A tyrosine on one helix of the target, with an arginine as its next neighbour, gave this binding site its character: a broad aromatic surface beside a positive charge. The target was a Fur family transcriptional regulator from the Terrabacteria group, and the binder was a helical miniprotein of 87 residues.

Target sequence: MVMIMSIKLTKQRQEILDLIQASEGHMTADQIHTKLKEGDVSIGIATVYRNLNVLYNEKLINRVRHPELGFIYDKNLHDHYHFRCRECNRIEDVELDYRKELHQLVEEELGCLVLDHDITFEGICKDCLAKSNQK

Starting binder: MTAQERSDAFFDLAEYMPDRLVEAMASDFGMTVGVFFEYLAERLPKSDKALNLLVQTVEAYQREGSVNSPRVQRLRRLHYKEVKKLQ

In the starting model, binder helices 1 and 3 both met that tyrosine, Y49, while helix 1 also engaged the arginine, R50, and helix 2 reached the target's G44 and I45. All structures here were predicted, and every outcome was computed from the modelled interface rather than measured. Each step made one mutation in the template, meaning the best design up to that point.

The first step, E15D, shortened an acidic side chain on binder helix 1 that formed a salt bridge with the target's R50. Predicted binding was improved, and the variant became the template. The aspartate kept the salt bridge and added a hydrogen bond to the target's T47. With one methylene fewer, it probably held its carboxylate where both partners could reach it.

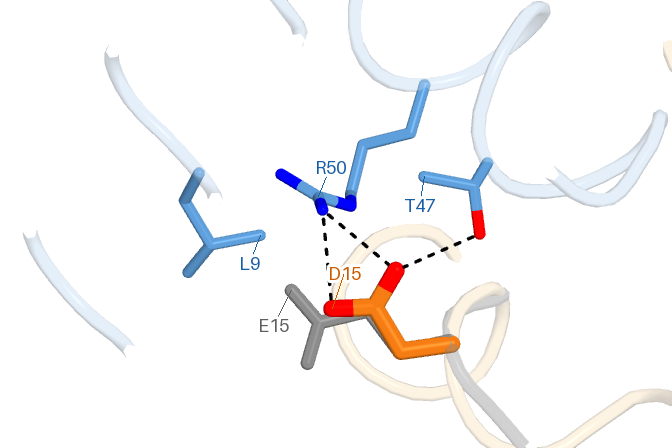
E15D beside target residues L9, T47 and R50, with the old side chain in gray, the new one in orange and the target's residues in blue. Throughout, dashed lines are the polar contacts of just the one model drawn; only those that persist from model to model count as bonds in the text.

One turn earlier on that helix, F11L replaced a phenylalanine that lay against the target's Y49, R50 and N53. The variant was predicted to bind far more weakly and was set aside. It could not be placed reliably on the target, so its contacts were unknown. This template may have depended on the broad ring to seat helix 1.

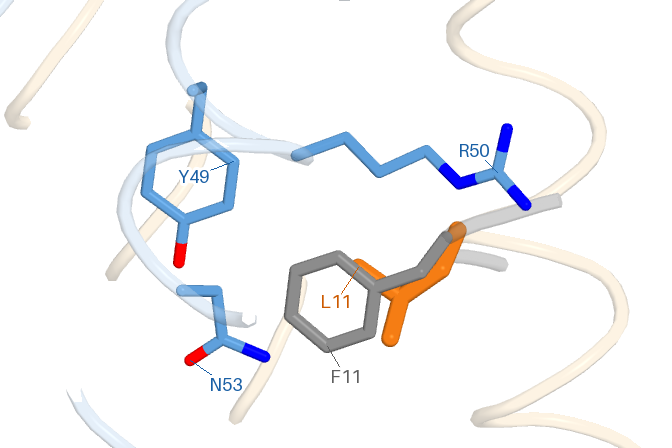
F11L with target residues Y49, R50 and N53.

V35A trimmed a valine on binder helix 3 that only grazed the target's E68, L69 and G70. Predicted affinity was much lower, and the valine stayed. No dependable model of the complex emerged, and the valine's sparse contacts did not explain so large a loss.

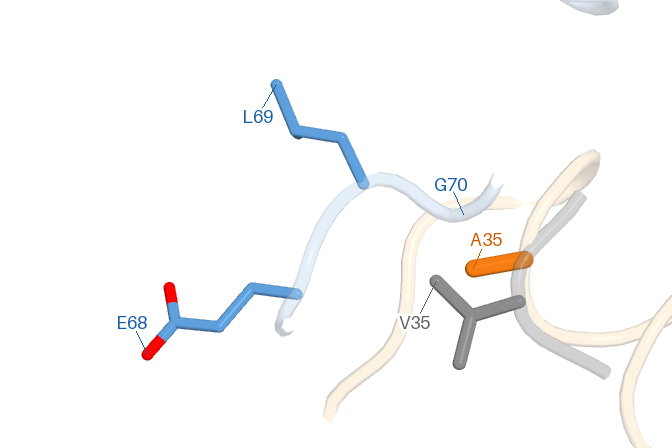
V35A with target residues E68, L69 and G70.

E38R reversed a charge on helix 3. The binder's glutamate rested against the target's Y49, G70 and F71, formed a salt bridge with R65 and made a hydrogen bond to the backbone of F71. Predicted binding was essentially unchanged, so the template kept E38. The arginine lay along the target's R65, G70 and F71 and hydrogen-bonded to the backbone of H66 and G70. One set of interactions apparently made up for the other.

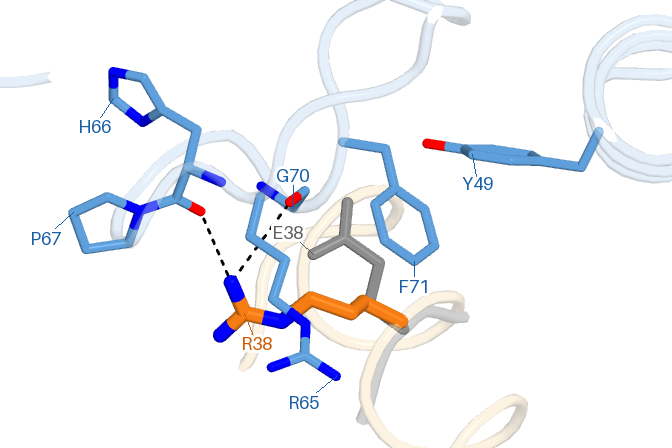
E38R with target residues Y49, R65, H66, P67, G70 and F71.

F11A removed the binder ring that touched the target's Y49, R50 and N53, leaving a methyl group. This sharply reduced predicted binding, and the mutation was dropped. The binder's placement was uncertain, but alanine was presumably too small to cover the surface that phenylalanine had buried.

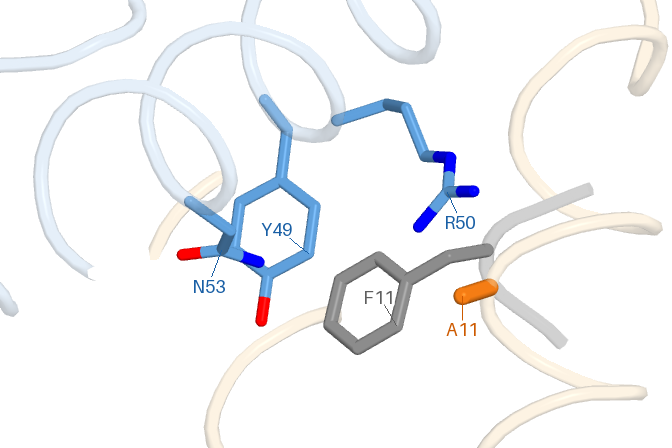
F11A with target residues Y49, R50 and N53.

F11H exchanged the same phenylalanine, facing the same target residues, for a smaller and more polar aromatic ring. The histidine variant had far lower predicted affinity, and the template stood. It too yielded no trustworthy bound structure. A flat ring alone seemed insufficient, which suggested that size and nonpolar character both counted in this template.

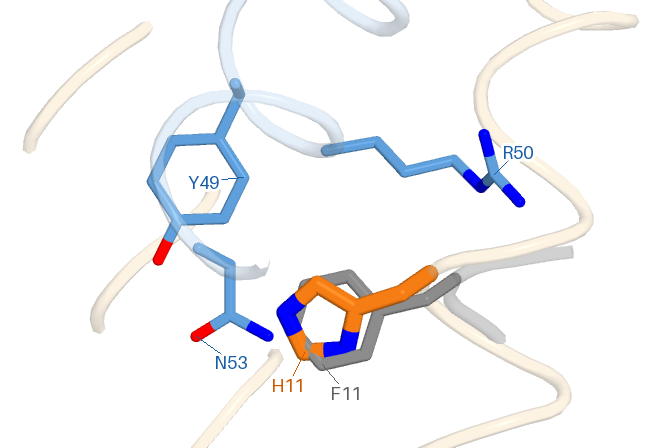
F11H with target residues Y49, R50 and N53.

At the start of binder helix 3, V33P replaced a valine in contact with the target's I45. The design was predicted to bind more tightly and became the template, now carrying D15 and P33. Proline preserved the contact with I45. Nearby, the binder's T32 and the backbone of its G34 gained hydrogen bonds to the target's D30, while the binder's E38 lost its salt bridge with the target's R65. Proline restricts the backbone and often suits the first turn of a helix, so it may have set its neighbours in position to meet D30.

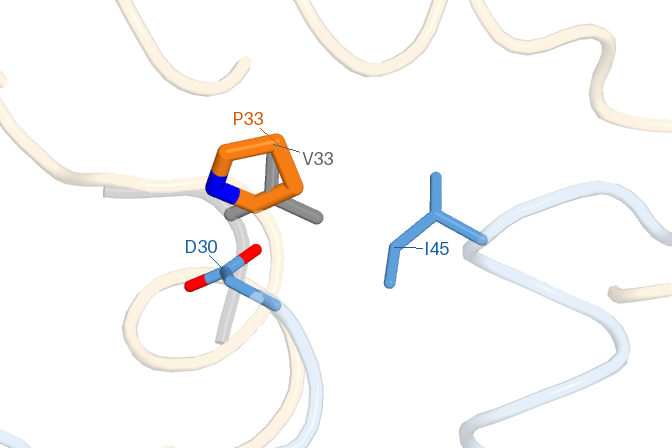
V33P with target residues D30 and I45.

F11L was then made in the proline-containing template, where the phenylalanine still touched the target's Y49, R50 and N53. This time predicted affinity was about the same, and F11 was retained. Leucine reached Y49 and R50 but not N53. The mutation that had been so costly before V33P was now tolerated, perhaps because the added hydrogen bonds to the target's D30 made the complex less reliant on the ring. A position's tolerance can depend on the rest of the interface.

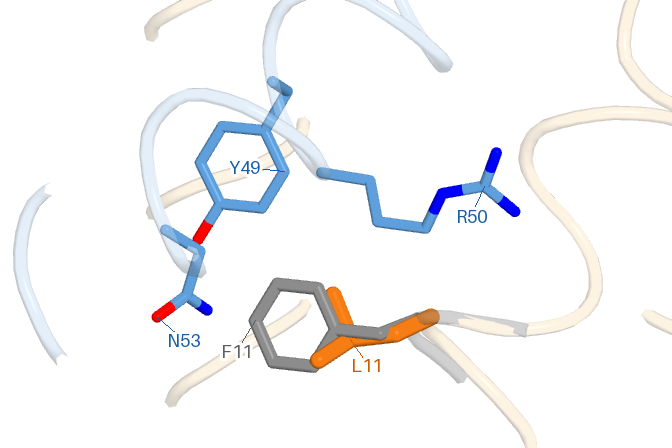
F11L in the later template, with target residues Y49, R50 and N53.

F11N put a small polar amide in place of the ring that spanned the target's Y49, R50 and N53. Predicted binding was reduced, and the template was left as it was. Asparagine touched R50 and made a backbone hydrogen bond to it, but had no contact with Y49 or N53. Set beside leucine, this suggested that nonpolar contact with the target's tyrosine still mattered.

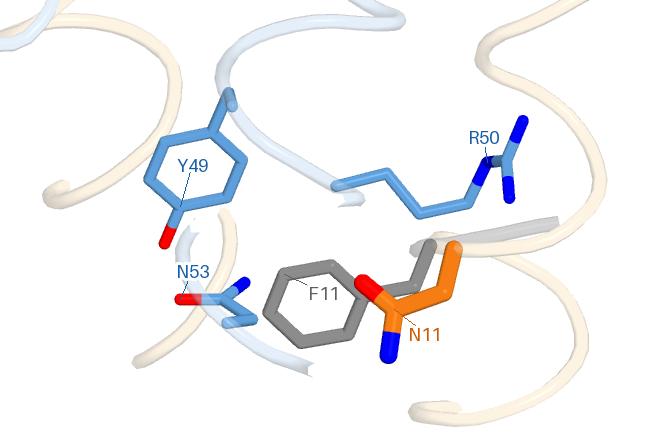
F11N with target residues Y49, R50 and N53.

On binder helix 3, F37L swapped a phenylalanine lying against the target's A46 and Y49 for a branched aliphatic residue. Predicted affinity was much higher, and L37 joined D15 and P33 in the template. Leucine kept both contacts and also reached the target's I45. Although smaller, it probably fitted the contour of this nonpolar patch better than a rigid, flat ring.

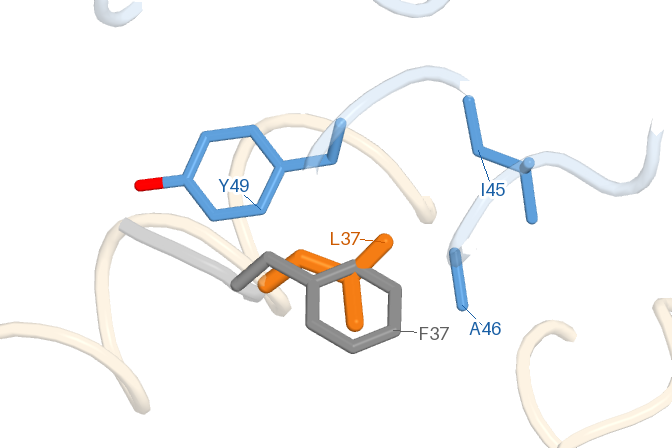
F37L with target residues I45, A46 and Y49.

D19L altered binder helix 2, where the aspartate sat against the target's G44 and hydrogen-bonded to the target's H33 and the backbone of I45. The result was a large fall in predicted affinity, and D19 remained. The variant had no reliable bound arrangement. Leucine resembles aspartate in shape, but its side chain cannot accept hydrogen bonds, so it probably left those polar target groups without a partner.

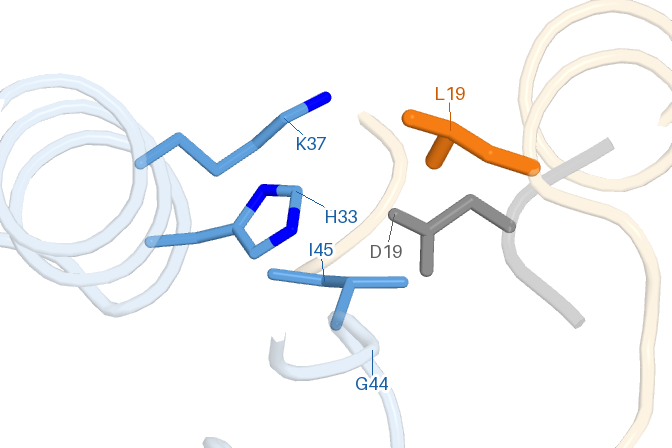
D19L with target residues H33, K37, G44 and I45.

A41T enlarged an alanine on binder helix 3 that touched the target's Y49. It left predicted binding much as before and was not carried forward. Threonine formed a hydrogen bond to Y49, but any benefit may have been offset by the cost of taking its hydroxyl out of water or by its poorer fit to a helical backbone.

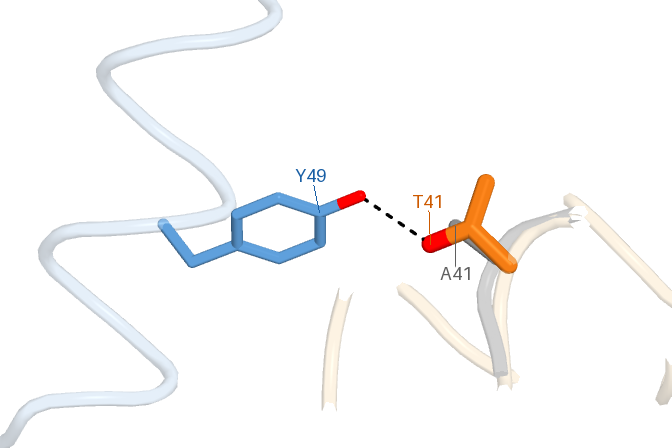
A41T with target residue Y49.

D19S substituted a short, neutral side chain for the binder aspartate that met the target's H33, G44 and I45. The serine variant was predicted to bind much more weakly and was discarded. It kept the hydrogen bond to the backbone of I45 but lost both H33 and G44. Together with the leucine result, this implied that the position needed the reach, and perhaps the charge, of a carboxylate able to serve separate partners at once.

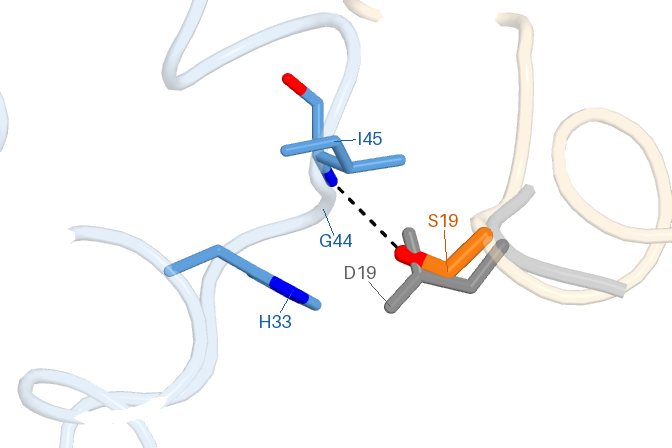
D19S with target residues H33, G44 and I45.

F10W placed a larger ring on binder helix 1, where phenylalanine made only glancing contact with the target's Y49. Predicted affinity was lower, so the template kept F10. Tryptophan did settle against Y49, but the binder's F11 lost its own contact with that residue. The larger ring appeared to have displaced a more useful neighbour.

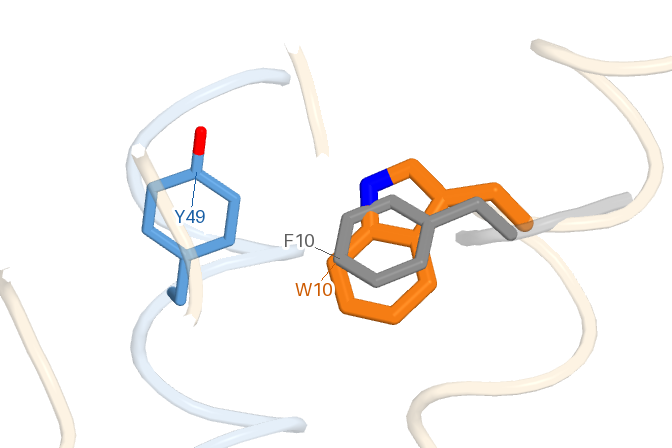
F10W with target residue Y49.

D15S removed the binder carboxylate that hydrogen-bonded to the target's T47 and formed a salt bridge with R50. With serine, predicted binding was reduced, and the aspartate was kept. The new side chain scarcely reached either target residue. The order of aspartate, glutamate and serine was not fully established, but aspartate outperformed each in its own comparison, suggesting that both charge and length mattered.

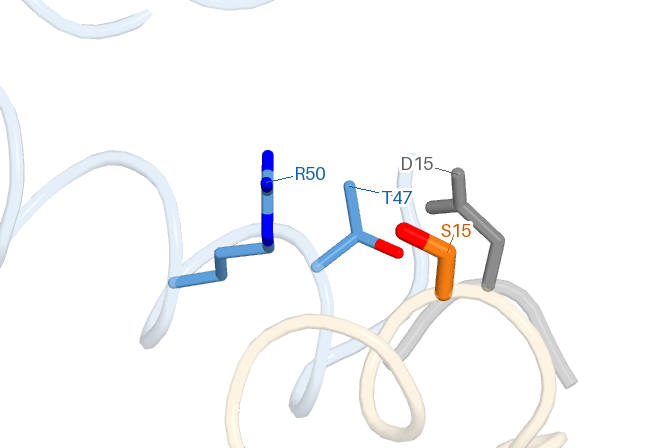
D15S with target residues T47 and R50.

L37Y introduced a phenol ring where the binder's leucine touched the target's I45, A46 and Y49. Predicted binding was greatly reduced, and L37 stayed. Like the earlier phenylalanine, tyrosine met A46 and Y49 but missed I45, and the binder's D15 also lost its hydrogen bond to the target's T47. Aromatic bulk seemed to suit this patch poorly, and here it may have shifted helix 1 as well.

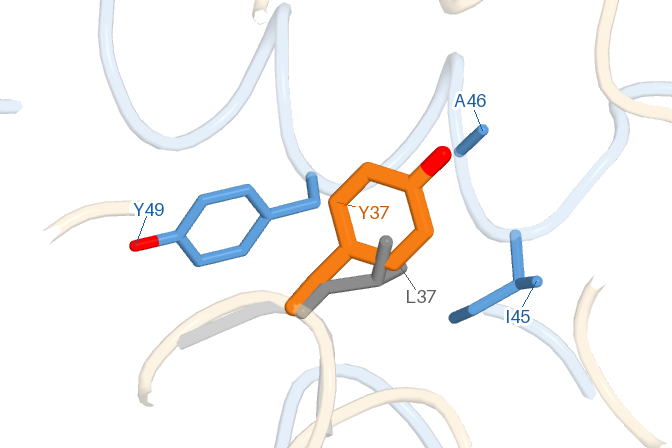
L37Y with target residues I45, A46 and Y49.

The best design of the series combined E15D, V33P and F37L. It was predicted to bind far more tightly than the starting binder, and its interface was modelled with confidence.

Final binder: MTAQERSDAFFDLADYMPDRLVEAMASDFGMTPGVFLEYLAERLPKSDKALNLLVQTVEAYQREGSVNSPRVQRLRRLHYKEVKKLQ

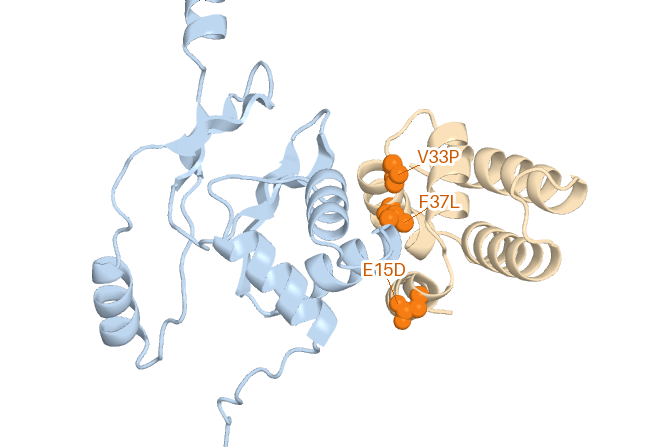
The whole final complex, with the target in pale blue, the binder in pale orange and the side chains that differ from the start as orange spheres.

The predictions favored a binder that covered the target's I45, A46 and Y49 with well-fitted nonpolar side chains. At binder position 37 this meant leucine rather than phenylalanine or tyrosine. At position 11 phenylalanine was the dependable choice, with leucine tolerated only once P33 was present, while alanine, histidine and asparagine each lowered predicted affinity where tried. Around this core, the models favored aspartate at binder position 15, facing the target's T47 and R50, and at position 19, facing the target's H33 and the backbone of I45. They also favored proline at binder position 33, which came with hydrogen bonds from its neighbours to the target's D30.

Binder positions 38 and 41 were more permissive, accepting arginine and threonine respectively with no clear predicted gain. The changes to avoid were removing either aspartate's carboxylate, trimming the binder's V35 to alanine, and bringing large rings to the target's Y49 through tryptophan at binder position 10 or tyrosine at position 37.